The starting design was a 67-residue minibinder whose two helices lay against the ribosomal silencing factor RsfS from Opitutae. All structures and binding outcomes described here were computed predictions, and none was measured at the bench.

Target sequence: MSEEKNILNDLGEVKEELKLIIEVLEDKKGNDIRIFDIREQSSVTDFVILVSAISEPHAKALKINLDKMIQEKGIPVIGNDNESSSGWMVLDAFNFMVHIQTTEMRSFYELEELWKDAVEVDFS

Starting binder sequence: SRLFLRRAIRLIREAERMEERLQDARDEAARSGDDARERFERFRRAAEEYIDILFYFAGQALERALQ

A model of the two together, with the target as the first chain:
Amino acid sequence: MSEEKNILNDLGEVKEELKLIIEVLEDKKGNDIRIFDIREQSSVTDFVILVSAISEPHAKALKINLDKMIQEKGIPVIGNDNESSSGWMVLDAFNFMVHIQTTEMRSFYELEELWKDAVEVDFS
Amino acid sequence: SRLFLRRAIRLIREAERMEERLQDARDEAARSGDDARERFERFRRAAEEYIDILFYFAGQALERALQ
Repeated sequence: MSEEKNILNDLGEVKEELKLIIEVLEDKKGNDIRIFDIREQSSVTDFVILVSAISEPHAKALKINLDKMIQEKGIPVIGNDNESSSGWMVLDAFNFMVHIQTTEMRSFYELEELWKDAVEVDFS
Repeated sequence: SRLFLRRAIRLIREAERMEERLQDARDEAARSGDDARERFERFRRAAEEYIDILFYFAGQALERALQ
């Protein structure tokens, strides 16, 4: 509890970037948003964000609007999985990896199982 | 370009760590009953796809590092 709280307090800039990501996803009606702090489990990224979309066009809309915000704010990105036809799109922005999945893909893969030992961030 | 090369190495290492977790889960399921097998299958589906994603982004990062 207190250790996790202190870690978040030390992440000022990253916390602001998380806020921007979540605001875009919520504004565009992304569902079931979950955030995992995986800094203790991974050296590749700090946070994984999962969001569900009701359809592939909706997932694409979430991705497009997220890309716009990323570009506008100058947040560095490694790459995008823009060619996915599976209903699962990924944005890798160094400190964050955002997984956008249709509800069907979210239920089928249950990606949360990979990070069940990680701290889940409650961002409201 | 050193940023992208370091990122690629970390993505590959993360994929390798996930592969190890997958093998450990497979071995555990082989020793256990039906419930462990079903939990393994859910984990396997997610882990295999995540590994593919990590390697894909590692390739992207390597490409950027060589530019």

The binder's first helix ran past the target's Ser42, Val44, Ile78 and Phe94, with binder Arg7 forming a salt bridge to target Asp92. The second helix crossed the strands bearing target Trp88 and Val90 and met the region from Phe108 to Trp115. Each trial edited the baseline, meaning the best binder up to that point.

## Trial 1: positions 53 and 57

Isoleucine 53, which packed on target Trp88 and Val90, was changed to tryptophan, and phenylalanine 57, which covered target Gly79, Asn80, Val90 and Asp92, to arginine. The variant was a poorer predicted binder. Trp53 reached target Asp92 and Met97 but left Trp88, while Arg57 formed salt bridges with Asp81 and Asp92. The new charge pairs may not have repaid the lost packing, although either edit could have been responsible.

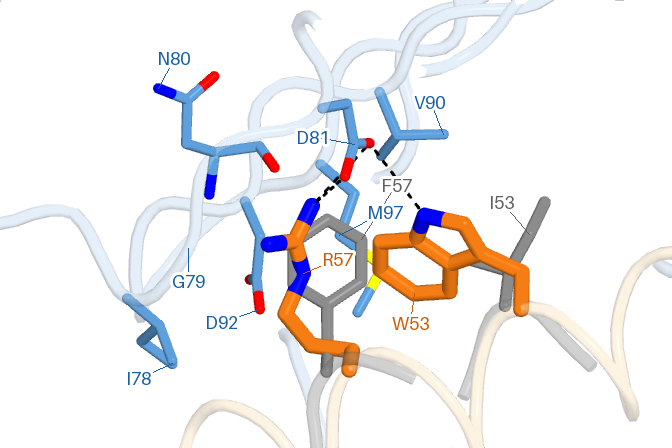
Phenylalanine 57 to arginine and isoleucine 53 to tryptophan near target Asp81, Val90 and Asp92, with old side chains gray, new ones orange and target residues blue. Throughout, dashed lines are the polar contacts of just the one model drawn; a bond that most other predictions lack is treated as absent in the text.

## Trial 2: position 4

Phenylalanine 4, resting on target Phe94, became tryptophan. Predicted binding was essentially unchanged, and the baseline stayed. The larger ring lay on target Ile78 instead, apparently trading one hydrophobic contact for a comparable one.

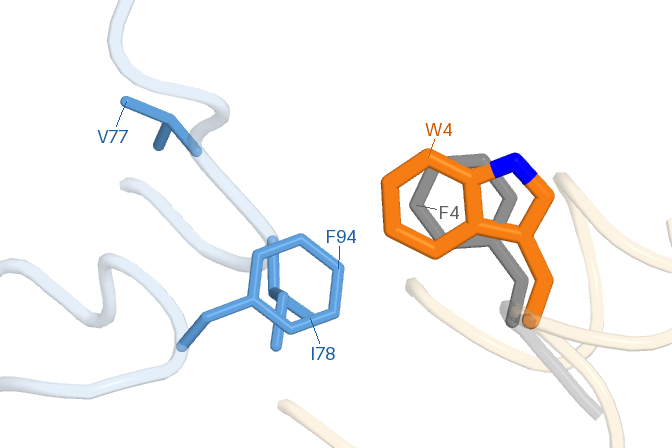
Phenylalanine 4 to tryptophan, with target Val77, Ile78 and Phe94.

## Trial 3: positions 46, 57 and 61

The edits were alanine 46 to phenylalanine, phenylalanine 57 to glutamate and alanine 61 to tryptophan. Ala46 had sat against target Leu111 and Leu114, Phe57 had covered the strands, and Ala61 had grazed target Ile78. The predicted effect was strongly negative, and no reliable binding geometry emerged. Crowding at the former alanines and a carboxylate facing target Asp92 were both plausible causes.

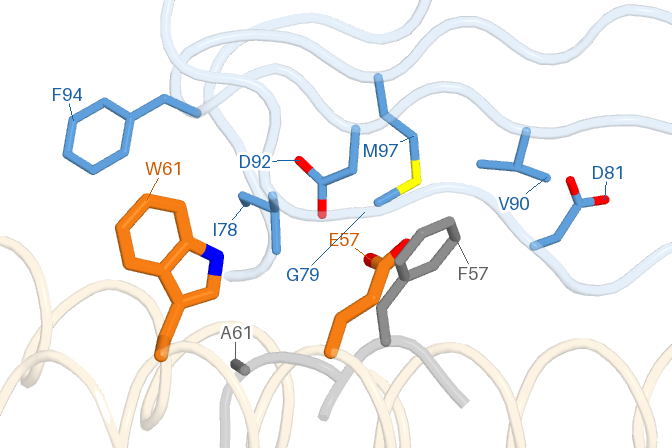
Phenylalanine 57 to glutamate and alanine 61 to tryptophan, with target Ile78, Asp81, Val90 and Asp92.

## Trial 4: positions 22 and 56

Leucine 22, which had no stable target contact, was changed to valine, and tyrosine 56, which leaned on target Asp81, to lysine. The pair scored above the baseline and was carried forward. Lys56 kept that contact and added a salt bridge, while Val22 remained outside the interface. Charge complementarity was the likelier explanation, though neither edit was tested alone.

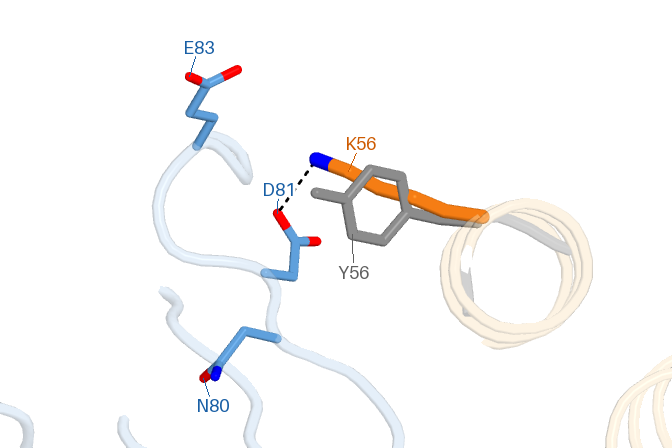
Tyrosine 56 to lysine, with target Asn80, Asp81 and Glu83.

## Trial 5: positions 42, 45 and 64

This trial changed arginine 42 to tyrosine, arginine 45 to glutamine and arginine 64 to histidine. Arg42 had only brushed target Tyr109 and Glu110. Arg45 had packed on target Phe108 and Tyr109 and hydrogen-bonded to the Phe108 backbone, while Arg64 had bonded to the backbone of Val77 and Ile78. The set was predicted to destabilize the complex severely, leaving the binder's placement uncertain. The shorter replacements may have failed to reach those backbone groups.

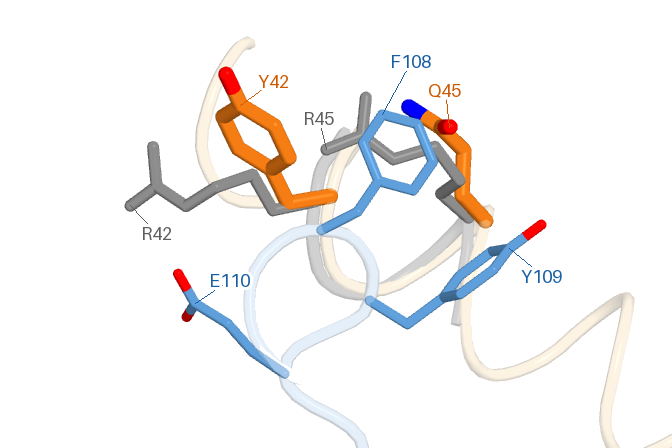
Arginine 45 to glutamine and arginine 42 to tyrosine, with target Phe108, Tyr109 and Glu110.

## Trial 6: position 11

Leucine 11, in contact with target Val44, became tyrosine. This gave a better predicted binder and a new baseline. Tyr11 retained Val44, extended to target Ile78 and Asp92, and hydrogen-bonded to Asp92. A ring tipped with a hydroxyl probably suited this spot, where nonpolar side chains bordered a carboxylate.

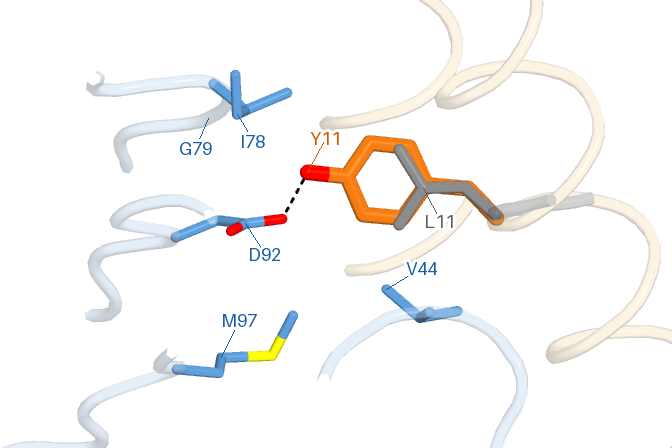
Leucine 11 to tyrosine, with target Val44, Ile78 and Asp92.

## Trial 7: positions 4, 12 and 49

Phenylalanine 4, by then on target Ile78, was changed to tryptophan, isoleucine 12, outside the interface, to valine, and glutamate 49, against target Trp88 and Tyr109, to glycine. Together they were predicted to stabilize the complex, and all three were kept.

Trp4 stayed on Ile78, Val12 made no lasting contact, and Gly49 scarcely reached the two rings. Binder Glu14 gained a hydrogen bond to target Ser43, while binder Leu3 and Arg7 left target Phe94. Since Trp4 alone had been neutral earlier, removing a carboxylate from an aromatic surface may have mattered, but the contacts did not settle this.

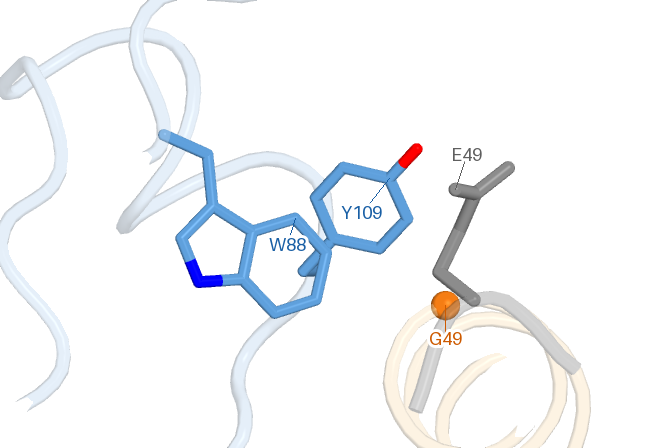
Glutamate 49 to glycine, with target Trp88 and Tyr109.

## Trial 8: position 32

Serine 32, in the binder's loop and clear of the target, became leucine. The variant scored level with the baseline and was not kept. Leu32 likewise found nothing on the target to touch.

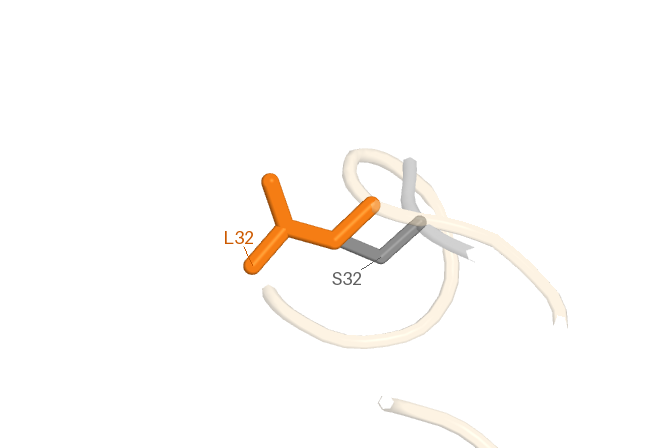
Serine 32 to leucine, with no target residue near enough to draw.

## Trial 9: positions 14, 39 and 50

The edits were glutamate 14 to leucine, arginine 39 to tyrosine and tyrosine 50 to glutamate. Glu14 had hydrogen-bonded to target Ser42 and Ser43, Arg39 had lacked a regular partner, and Tyr50 had packed on target His99, Leu114 and Trp115. The result was a much poorer predicted binder. Leu14 kept only target Val44, Tyr39 skimmed Glu113 and Lys116, and Glu50 lost His99. The missing serine bonds and a charge placed on a largely hydrophobic patch could each have contributed.

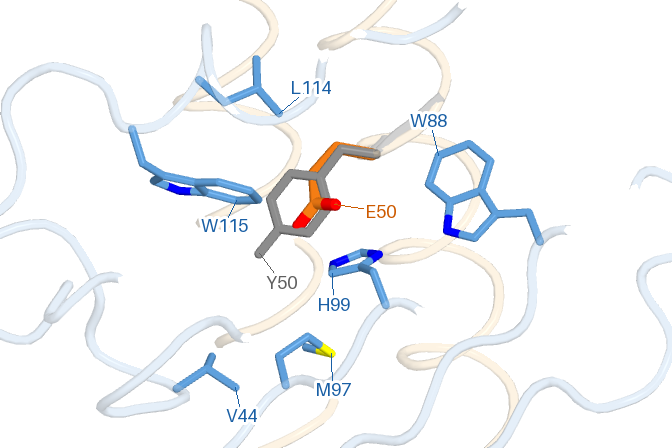
Tyrosine 50 to glutamate, with target His99, Leu114 and Trp115.

## Trial 10: positions 10 and 30

Arginine 10, hydrogen-bonded to the backbone of target Ser43, was changed to alanine, and alanine 30, away from the target, to glutamate. The predicted effect was negligible, so the baseline stood. Ala10 only grazed target Val44, and Glu30 had no partner. The lost bond was apparently dispensable.

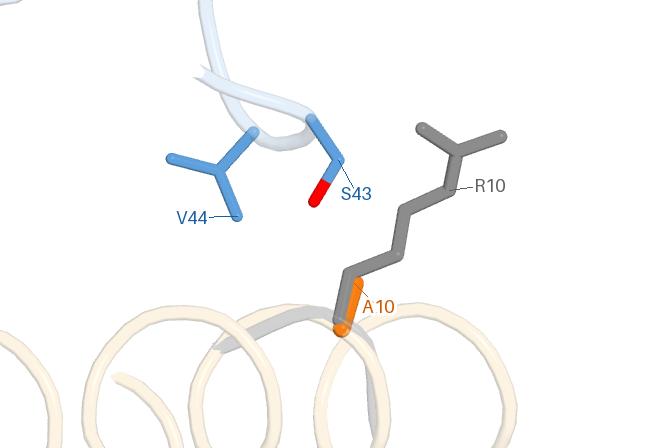
Arginine 10 to alanine, with target Ser43 and Val44.

## Trial 11: positions 3, 20 and 30

Three residues without persistent target contacts were edited: leucine 3 to phenylalanine, glutamate 20 to glutamine and alanine 30 to glutamate. The set was expected neither to help nor to hurt, and was dropped. Only Phe3 reached the target, at Ile78 and Phe94, perhaps too peripherally to matter.

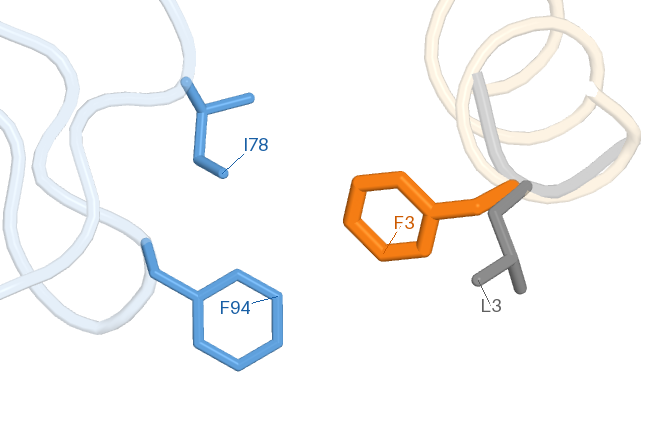
Leucine 3 to phenylalanine, with target Ile78 and Phe94.

## Trial 12: position 3

Leucine 3, still without a steady partner, was changed to phenylalanine on its own. It scored about the same as the baseline, which remained. Phe3 again lay on target Ile78 and Phe94, suggesting that the other edits in trial 11 had not masked a benefit.

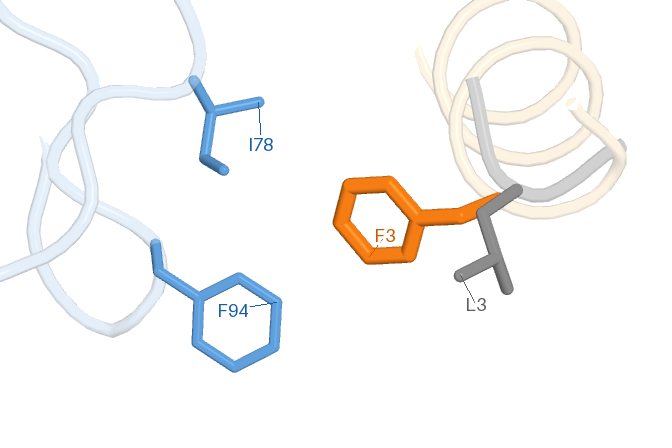
Leucine 3 to phenylalanine alone, beside target Ile78 and Phe94.

## Trial 13: positions 7 and 11

Arginine 7 was changed to lysine and tyrosine 11 to proline. Both had engaged target Val44 and Asp92, and Arg7 had also touched Ile78. The variant scored far below the baseline. Lys7 retained only Ile78 and Pro11 only Val44, so both links to Asp92 disappeared, along with the bond to the Val44 backbone. Proline may also have distorted the helix, so lysine's share of the loss was unclear.

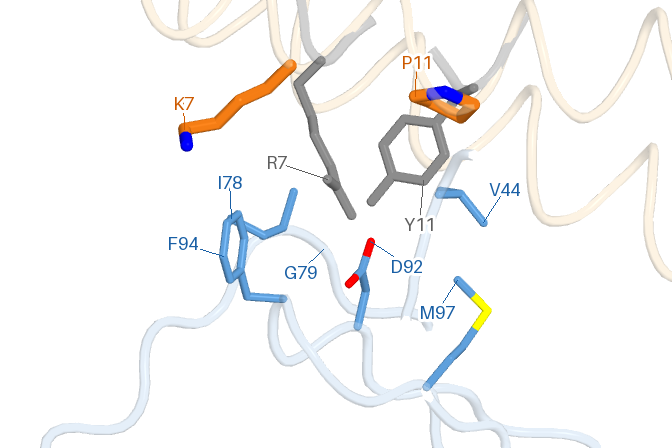
Arginine 7 to lysine and tyrosine 11 to proline, with target Val44, Ile78 and Asp92.

## Trial 14: positions 11, 46 and 53

The edits were tyrosine 11 to arginine, alanine 46 to lysine and isoleucine 53 to alanine. The old residues had touched target Val44 and Asp92, Leu111 and Leu114, and Trp88 and Val90, respectively. The combination was expected to hurt binding greatly and yielded no dependable model of the complex. As in trial 3, a large residue at position 46 may not have fitted against the leucines, but the hydrophobic side chains at 11 and 53 were lost too.

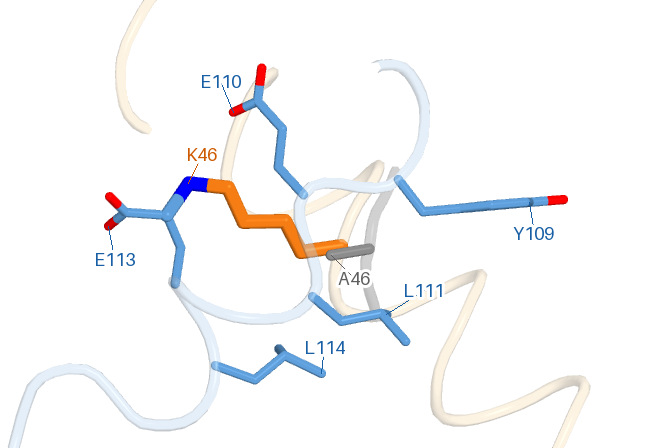
Alanine 46 to lysine, with target Tyr109, Leu111 and Leu114.

## Trial 15: positions 10, 16 and 23

Arginine 10, bonded to the target's Ser43 backbone, became alanine, alongside glutamate 16 to glutamine and glutamine 23 to glutamate, both off the interface. Predicted binding held steady, and the edits were not adopted. Ala10 lightly touched target Ser43 and Val44, again suggesting that Arg10 contributed little.

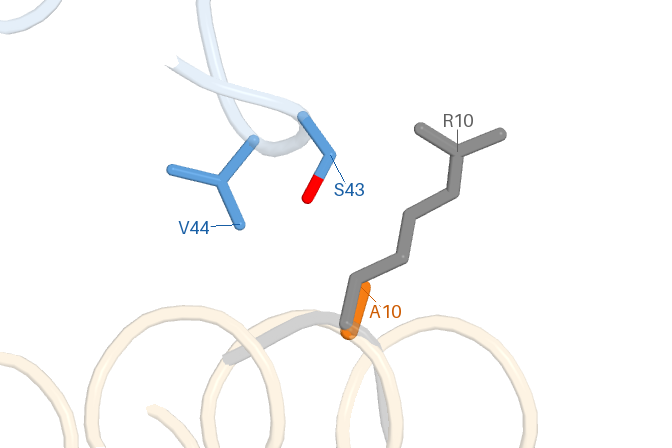
Arginine 10 to alanine, beside target Ser43 and Val44.

## Trial 16: positions 39, 45 and 57

This trial changed arginine 39 to lysine, arginine 45 to tyrosine and phenylalanine 57 to isoleucine. Arg39 had no fixed partner, Arg45 held target Phe108 and Tyr109, and Phe57 spanned target Gly79 to Asp81, Val90, Asp92 and Met97. The set was predicted to destabilize the complex markedly. Lys39 just reached target Lys116, Tyr45 grazed Tyr109, and Ile57 brushed Asp81 and Met97. Binder Arg64 also lost its backbone bonds, suggesting that the second helix had loosened broadly.

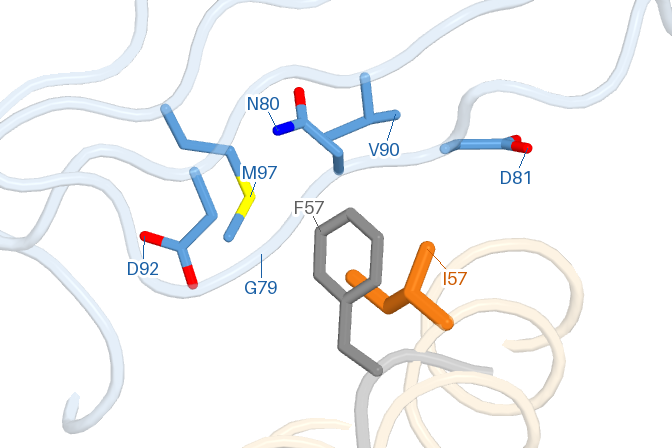
Phenylalanine 57 to isoleucine, with target Asp81, Val90, Asp92 and Met97.

## The final design

The best design came from trial 7 and carried Trp4, Tyr11, Val12, Val22, Gly49 and Lys56. It was a far better predicted binder than the start, with a confidently modelled interface.

Final binder sequence: SRLWLRRAIRYVREAERMEERVQDARDEAARSGDDARERFERFRRAAEGYIDILFKFAGQALERALQ

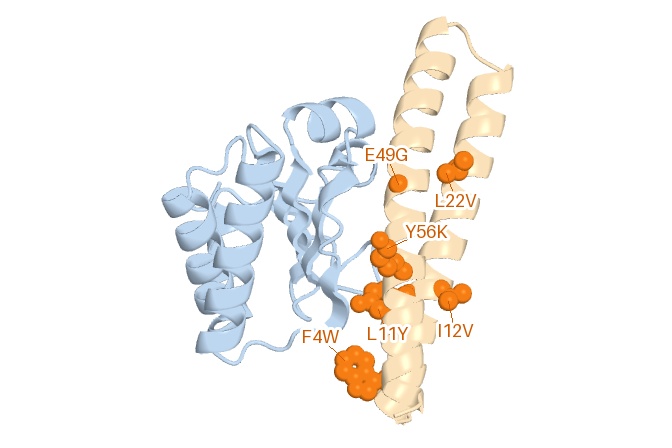
The final complex, with the target pale blue, the binder pale orange and side chains differing from the start as orange spheres.

On the binder's first helix, the predictions favored tyrosine at 11, the only gain isolated to one edit. It shared target Val44 and Asp92 with binder Arg7, while Glu14 supplied hydrogen bonds to the target's serines. On the second helix, they favored a small residue at 46, aromatic rings at 50 and 57, isoleucine at 53, lysine at 56 facing target Asp81, and arginines at 45 and 64 to reach the target backbone. These preferences rested on combined edits and were less certain.

The predictions disfavored sets that put bulk at binder position 46, charge at 50 or 57, or proline at 11, or that removed the arginine at 7 or 45. Position 10 tolerated alanine, and larger hydrophobic residues at 3, 4 or 32 brought no predicted gain on their own.